Nanobody replacements against an Id-2-related protein

An isoleucine near the end of a helix stands out in this site on DNA-binding protein inhibitor Id-2-related protein, a hydrophobic side chain on a surface rich in threonines and acidic residues. All structures and outcomes here come from computational prediction, and none from an assay.

The target sequence is: MSYTPELVAELEVLRQFNLENLQEGLKVHHDASPATIAAFARLHAKGLITQADGGYLTSLGRDAAEQTQTLLTILGEAATA

The starting nanobody, numbered sequentially rather than by an antibody scheme, is: QVQLVESGGGLVQAGGSLRLSCAASGFTLSSLAVAWFRRAPGKEREFVAAITASGRRTFYTDSVKGRFTISRDHAKNTVSLQMNSLRPEDTAVYYCATRSVSDNKRYWGQGTRVTVSA

In silico complex, binder last:
């Protein structure tokens, strides 16, 4: 089973948040793909971000973003030094 | 220039301890998760341990659980791997890795060699 495109789009948005400076936030550009725009809206509906087009991470959103970024650090193709 | 540097490797007798360190230059580790991997002679690189950006959660492969402890020091911008009760099977080159948010690239150090003699 592969992950759905919708799930992947939500993870990609969560990956982008700056966990060092939570006041920085994100906002989807109006030229972004329809899939990205919809992913922001779904994350907002789930209570992970403060606005349908971005804003800031909620407490739940911060936890989800942190776990997403940790998983992506563990997974993926290993580069040879 | 983004760079990771591992240190603290060496030769140690079985049952002994070492403390590895991972430092970054050109960016801040305090906002990033960090993982340790190792490559033993003749084997593929394997996951050892990881720590979240906040340091609140840690993860370990089964063979090191209870013996290795990953931790971070946000003030020094470092991540450490304390390795206790070392076994010859822990002999490997150890690498730390992270993924930068800004360019979404995985960064590795060059590794630090750990040799555990019987």
């Amino acid at each position: 089973m592969s992950y759905t495109p919708e799930l992947v789009a939500e993870l990609e948005v969560l990956r982008q948040f700056n966990l060092e400076n939570l006041q920085e936030g994100l906002k989807v550009h109006h030229d972004a793909s329809p899939a990205t725009i919809a992913a922001f809206a779904r994350l907002h509906a789930k209570g992970l971000i403060t606005q349908a087009d971005g804003g800031y991470l909620t407490s739940l959103g911060r936890d989800a973003a942190e776990q997403t970024q940790t998983l992506l650090t563990i997974l993926g193709e290993a580069a040879t030094a | 220039q983004v760079q990771l540097v591992e240190s603290g490797g060496g030769l140690v007798q079985a049952g002994g301890s070492l403390r590895l360190s991972c430092a970054a230059s050109g960016f801040t580790l305090s906002s990033l998760a960090v993982a340790w991997f190792r490559r033993a002679p003749g084997k593929e690189r394997e996951f050892v341990a990881a720590i979240t950006a906040s340091g609140r959660r840690t993860f370990y492969t089964d063979s090191v659980k209870g013996r290795f402890t990953i931790s971070r020091d946000h003030a020094k911008n470092t991540v450490s791997l304390q390795m206790n009760s070392l076994r010859p099977e822990d002999t490997a080159v150890y690498y730390c890795a992270t993924r930068s948010v800004s360019d979404n690239k995985r960064y590795w150090g060059q590794g630090t060699r750990v040799t555990v003699s019987a």

At the start, the binder's Phe37, Phe47 and Ala50 gather around that isoleucine, target Ile74. CDR1 reaches target Glu20, CDR2 hydrogen-bonds to target Glu66, and CDR3 spans from target Arg15 to the helix end around Leu72. Each candidate is made from, and compared with, the template, meaning the best design so far.

The replacement p.Ser31Gly in CDR1 makes the nanobody more likely to bind, by the model, and this candidate becomes the template. Ser31 rests against target Glu20, whereas glycine only grazes Leu19, Glu20 and Gln69, and the binder's Ser30 now meets Glu20. Removing the side chain may let CDR1 settle better against this target loop.

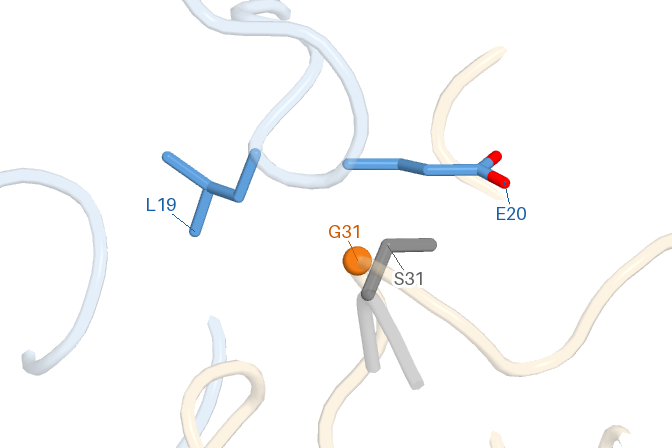
The replacement p.Ser31Gly, with the old side chain gray, the new residue orange, and target Leu19 and Glu20 blue. Dashes in these pictures mark polar contacts in a single prediction; a bond that most other predictions lack is treated as absent in the text.

With p.Thr28Val/p.Gly31Phe/p.Ala53Val/p.Arg57Tyr, across CDR1 and CDR2, the model finds binding less likely and cannot place the nanobody reliably. Valine cannot keep the hydrogen bond from Thr28 to target Glu20, and binder positions 31 and 53 both grow beside target Leu19. Either could hurt, but the effects cannot be separated. The template stays.

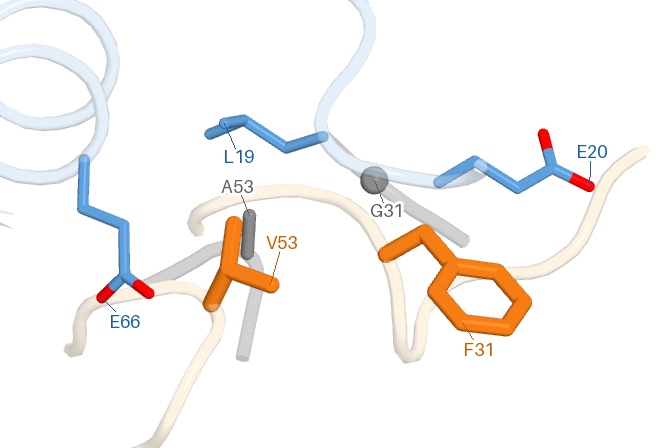
The replacements p.Ala53Val/p.Gly31Phe with target Leu19, Glu20 and Glu66.

In CDR3, p.Ser100Asp leaves the predicted likelihood of binding about the same and is not kept. Ser100 only brushes target Arg15, and aspartate makes no lasting target contact, so the opposite charges yield no steady salt bridge.

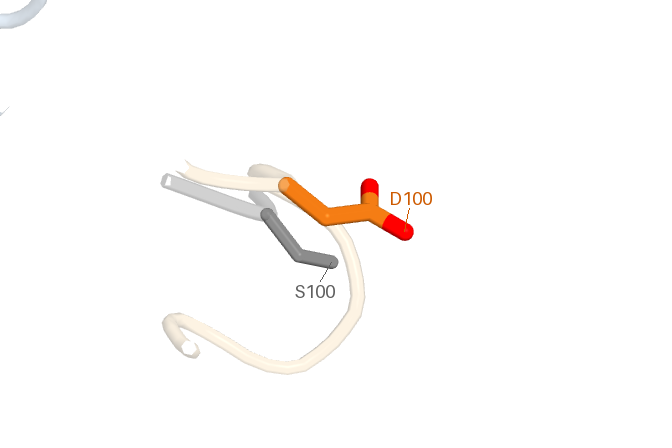
The replacement p.Ser100Asp, with no target residue close enough to draw.

The candidate p.Ala35Lys/p.Thr98Tyr, in CDR1 and CDR3, is far less likely to bind, by the model, and is dropped. Both original residues are small and lie just within reach of target Thr73. No dependable complex emerges, so crowding, at the helix or within the nanobody, is only an inference.

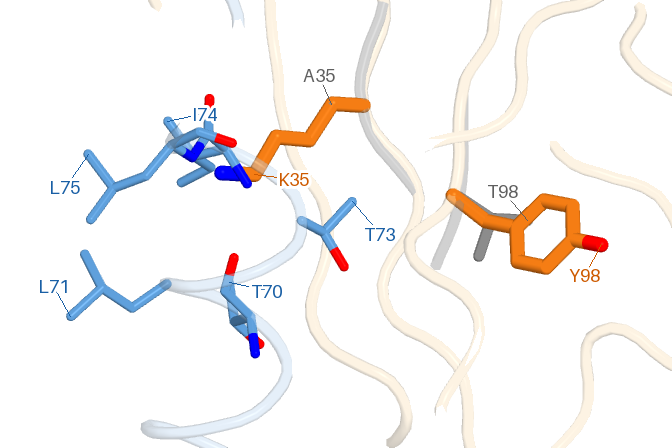
The replacements p.Ala35Lys/p.Thr98Tyr laid onto the template's pose, with target Thr70, Thr73 and Ile74.

Pairing p.Val34Ser/p.Ser100Trp makes predicted binding far less likely, and the template stands. Binder Val34 and Ser100 lightly touch target Thr73 and Arg15 respectively, and the candidate's placement is uncertain. Serine may weaken the hydrophobic support under CDR1, or tryptophan may be too large where aspartate is tolerated.

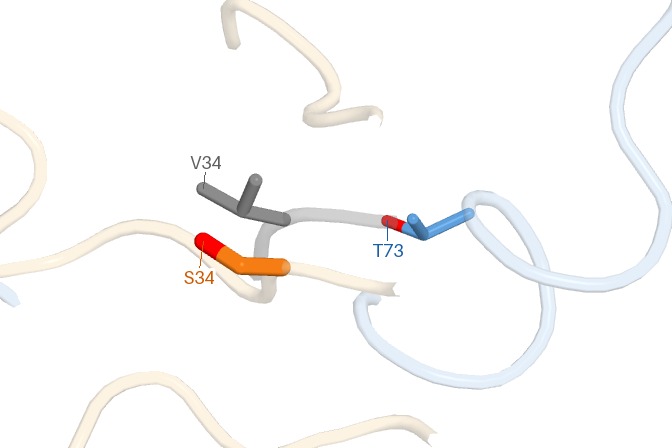
The replacement p.Val34Ser with target Thr73.

After p.Gly31Glu, the nanobody is less likely to bind in the model, so glycine stays. The prediction settles on no clear arrangement. Glutamate adds both bulk and a negative charge near target Glu20, and either could be unwelcome.

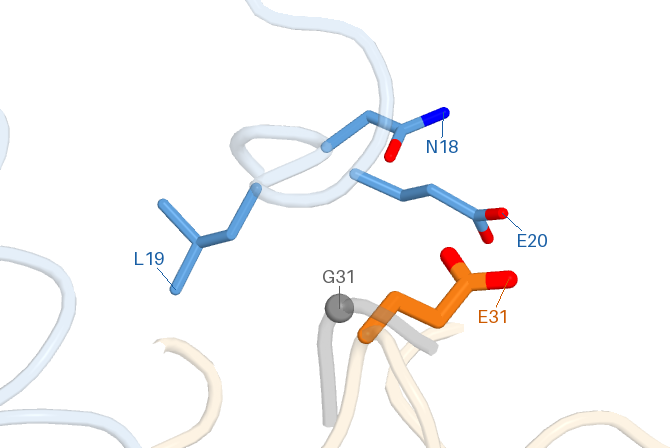
The replacement p.Gly31Glu with target Asn18, Leu19 and Glu20.

The model rates p.Gly31Ser/p.Val101Pro less likely to bind, and neither replacement is kept. There is no trustworthy pose, but serine at 31 undoes the earlier gain. The binder's Val101 also has a backbone hydrogen bond to target Arg15, which proline, rigid and lacking an amide hydrogen, could disturb.

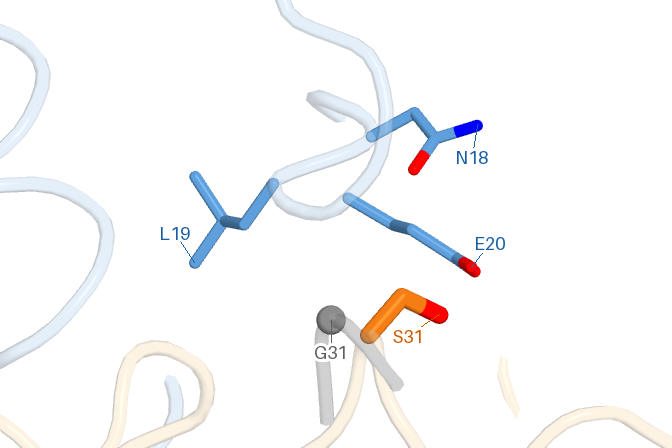
The replacement p.Gly31Ser beside target Asn18, Leu19 and Glu20.

For p.Gly31Ile, binding is predicted to be less likely, and the template is unchanged. Glycine's light contacts give way to an unresolved interface. Since small polar, acidic and hydrophobic side chains all trail glycine here, space or backbone flexibility seems a better explanation than charge alone.

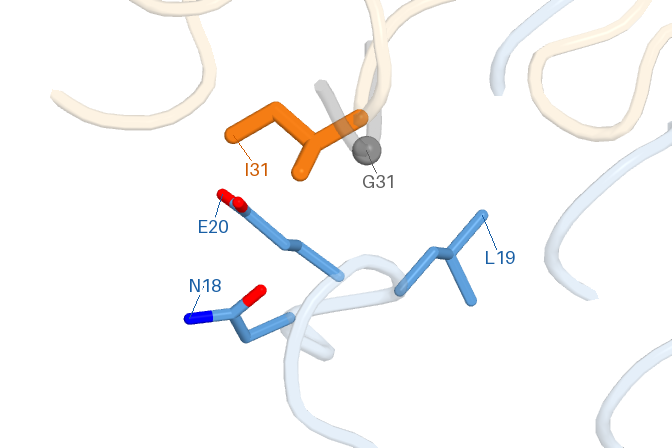
The replacement p.Gly31Ile near target Asn18, Leu19 and Glu20.

Combining p.Ala50Tyr/p.Arg99Leu/p.Val101Ile/p.Arg106Trp, in CDR2 and CDR3, gives a candidate far less likely to bind, by the model, and it is set aside. In the template, Ala50 sits against target Ile74, Arg99 hydrogen-bonds to the target backbone at Leu72, and Arg106 does so at Thr73 and Leu75. Losing both arginines while putting a ring beside Ile74 could explain the fall, though without a reliable structure no single replacement can be blamed.

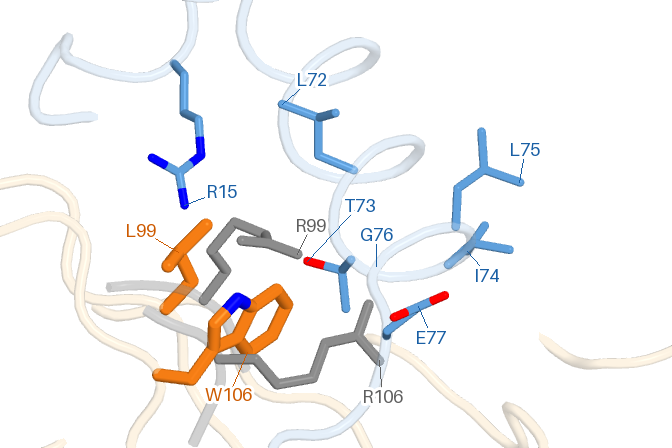
The replacements p.Arg106Trp/p.Arg99Leu with target Arg15 and Leu72 through Glu77.

In CDR2, p.Ala53Tyr lowers the modelled likelihood of binding, so alanine remains. Tyrosine keeps the contact with target Leu19 and adds Glu66. New hydrogen bonds also join the backbone of binder Gly31 and Ala33 to target Gln69, and binder Asn104 to target Arg15. These added contacts do not explain the result.

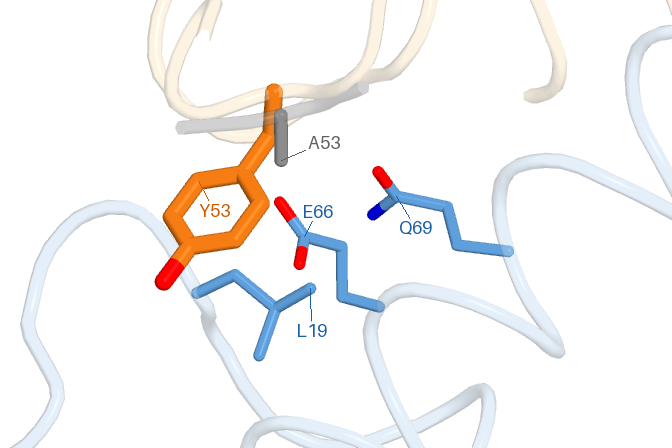
The replacement p.Ala53Tyr with target Leu19, Glu66 and Gln69.

The CDR3 candidate p.Arg106Thr is about as likely to bind as the template, by the model, and is not adopted. Arginine's hydrogen bonds to the target backbone at Thr73 and Leu75 give way to packing and backbone hydrogen bonding at Gly76, while binder Arg99 loses its bond to target Leu72. Position 106 apparently does not need a positive charge.

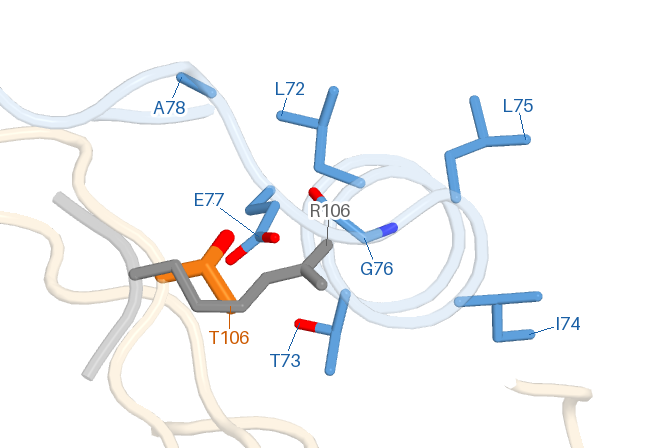
The replacement p.Arg106Thr with target Leu72 through Ala78.

With p.Ser30Arg/p.Arg106Met, the model finds binding more likely, and both replacements enter the template. Arg30 lies against target Glu20, as serine does, but brings a complementary charge. Met106 trades hydrogen bonds for packing against target Thr73 and Gly76, which suits a flexible nonpolar chain. Elsewhere, binder Phe59 meets target Ile74, Arg99 bonds to the backbone of target Gly76, and Trp108 bonds to target Glu77. The gain belongs to the pair.

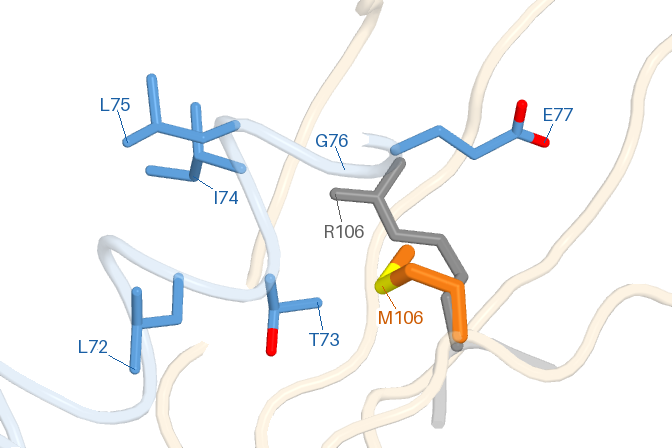
The replacement p.Arg106Met with target Leu72 through Glu77.

On its own, p.Arg99Tyr in CDR3 makes the nanobody far less likely to bind in the model, so arginine stays. Tyrosine lies against target Leu72 and Thr73 but loses the hydrogen bonds to the Leu72 and Gly76 backbone. Binder Ala53, Val101 and Asn104 also lose their packing against target Leu19, Gln16 and Arg15, although Arg56 gains a salt bridge to target Asp63. A helix end exposes carbonyl oxygens, and arginine probably anchors the binder by donating hydrogen bonds to them.

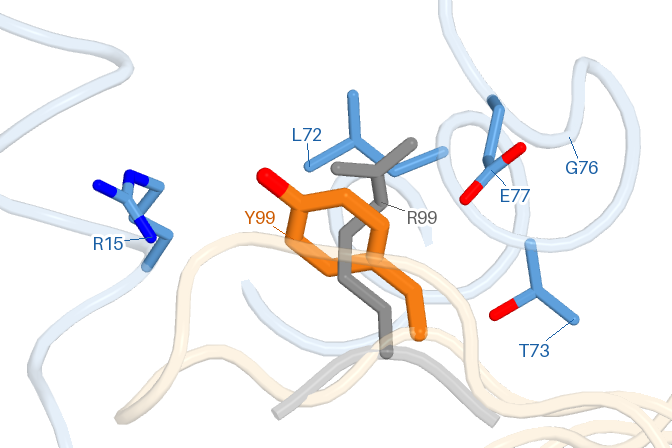
The replacement p.Arg99Tyr with target Arg15, Leu72, Thr73, Gly76 and Glu77.

The model rates p.Thr28Ser/p.Arg57Tyr/p.Val101Thr/p.Ser102Lys, spread over all three CDRs, more likely to bind, and it becomes the template. Ser28 hydrogen-bonds to target Glu20, which Thr28 only skims in the preceding template. Tyr57 gains a faint contact with target Glu66. Thr101 keeps valine's backbone bond to target Arg15 and its packing against Gln16, and position 102 has no stable contact before or after. The Glu20 bond is a plausible contributor, but nothing isolates it.

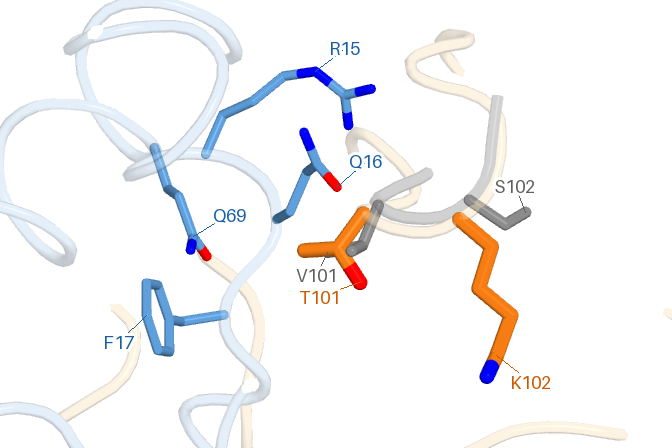
The replacements p.Val101Thr/p.Ser102Lys with target Arg15, Gln16, Phe17 and Gln69.

After p.Thr52His in CDR2, predicted binding is less likely, and threonine is retained. Thr52 touches target Glu66 and Thr70, a helical turn apart, whereas histidine keeps only Glu66. In CDR1, Ser28 and Arg30 lose contacts with target Glu20 and Ala33 leaves target Thr73, while Leu32 gains target Glu20 and Gln69 and the Ala33 backbone bonds to Gln69. The larger ring may shift how the nanobody sits.

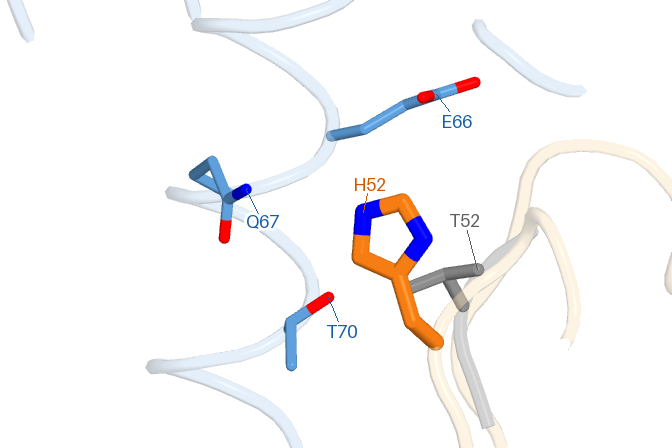
The replacement p.Thr52His with target Glu66, Gln67 and Thr70.

The CDR1 candidate p.Ser28Asn/p.Val34Ser is less likely to bind, by the model, and is discarded. Asn28 keeps the hydrogen bond to target Glu20 and adds packing, Ser34 still grazes target Thr73, and binder Arg99 gains a salt bridge to target Glu77. These contacts leave the loss unexplained. Both candidates carrying Ser34 fare poorly, hinting at a structural role for valine, but that replacement is never tested alone.

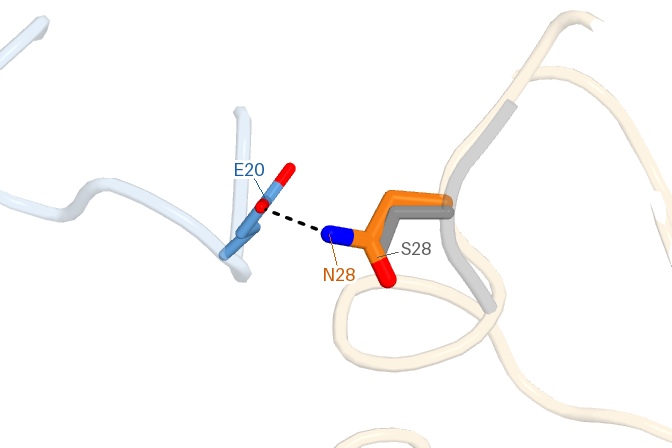
The replacement p.Ser28Asn with target Glu20.

With p.Arg30Ser/p.Met106Asn, the computed likelihood of binding falls, and the template holds. Ser30 still touches target Glu20 but lacks the salt bridge that Arg30 makes in this template. Asn106 reaches only target Gly76, where methionine also covers Thr73 and Glu77. Packing against target Ile74 passes from binder Phe59 to Phe37, and against target Thr73 from Ala33 to Arg99. The lost charge pair, the reduced coverage or both may be responsible.

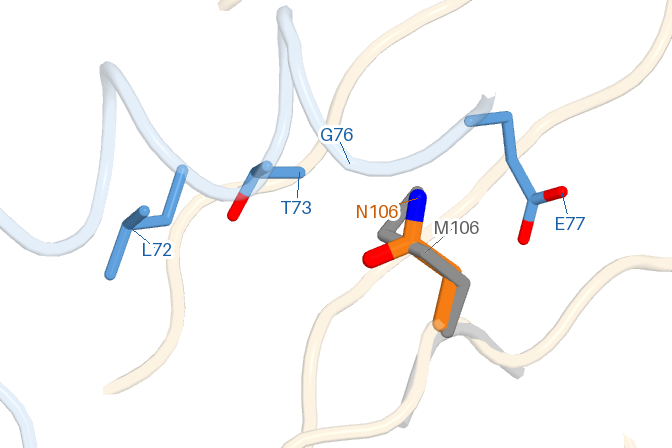
The replacement p.Met106Asn with target Leu72, Thr73, Gly76 and Glu77.

The best design overall carries p.Thr28Ser/p.Ser30Arg/p.Ser31Gly/p.Arg57Tyr/p.Val101Thr/p.Ser102Lys/p.Arg106Met. By the model it is far more likely to bind than the starting nanobody, and its interface is predicted with moderate confidence.

Its sequence is: QVQLVESGGGLVQAGGSLRLSCAASGFSLRGLAVAWFRRAPGKEREFVAAITASGRYTFYTDSVKGRFTISRDHAKNTVSLQMNSLRPEDTAVYYCATRSTKDNKMYWGQGTRVTVSA

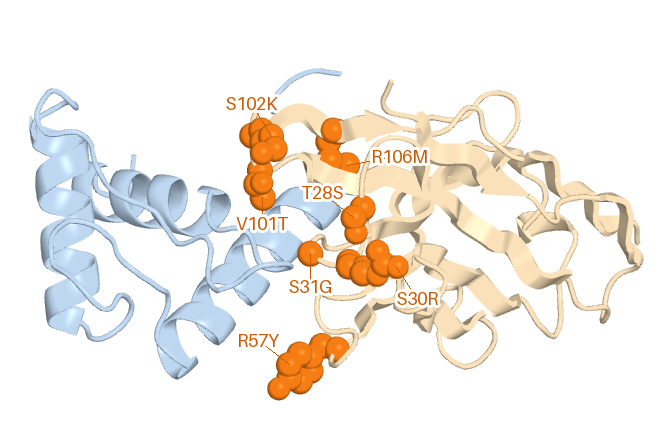
The whole final complex, with the target pale blue, the binder pale orange and the side chains that differ from the start as orange spheres.

At the target's helix end, the predictions favor arginine at binder position 99, bonding to the backbone of Leu72 and Gly76. Beside it, Met106 supplies flexible packing and Trp108 a hydrogen bond to target Glu77, while Phe47, Ala50 and Phe59 give target Ile74 a hydrophobic cover. Around target Glu20 they favor glycine at 31, with a hydrogen-bond donor at 28 and a positive charge at 30, though the gains at 28, 30 and 106 come only in combinations. In CDR2 they favor compact Thr52 and Ala53, with Ser54 bonding to target Glu66 and Arg56 pairing with target Asp63 and Glu66. Position 101 keeps its backbone bond to target Arg15 as either valine or threonine.

The predictions disfavor every side chain tried at binder position 31, and the rings tried at 52, 53 and 99. With less certainty, because these replacements come in groups, they also argue against bulk at 35, 50, 98 and 100, serine at 34 and proline at 101.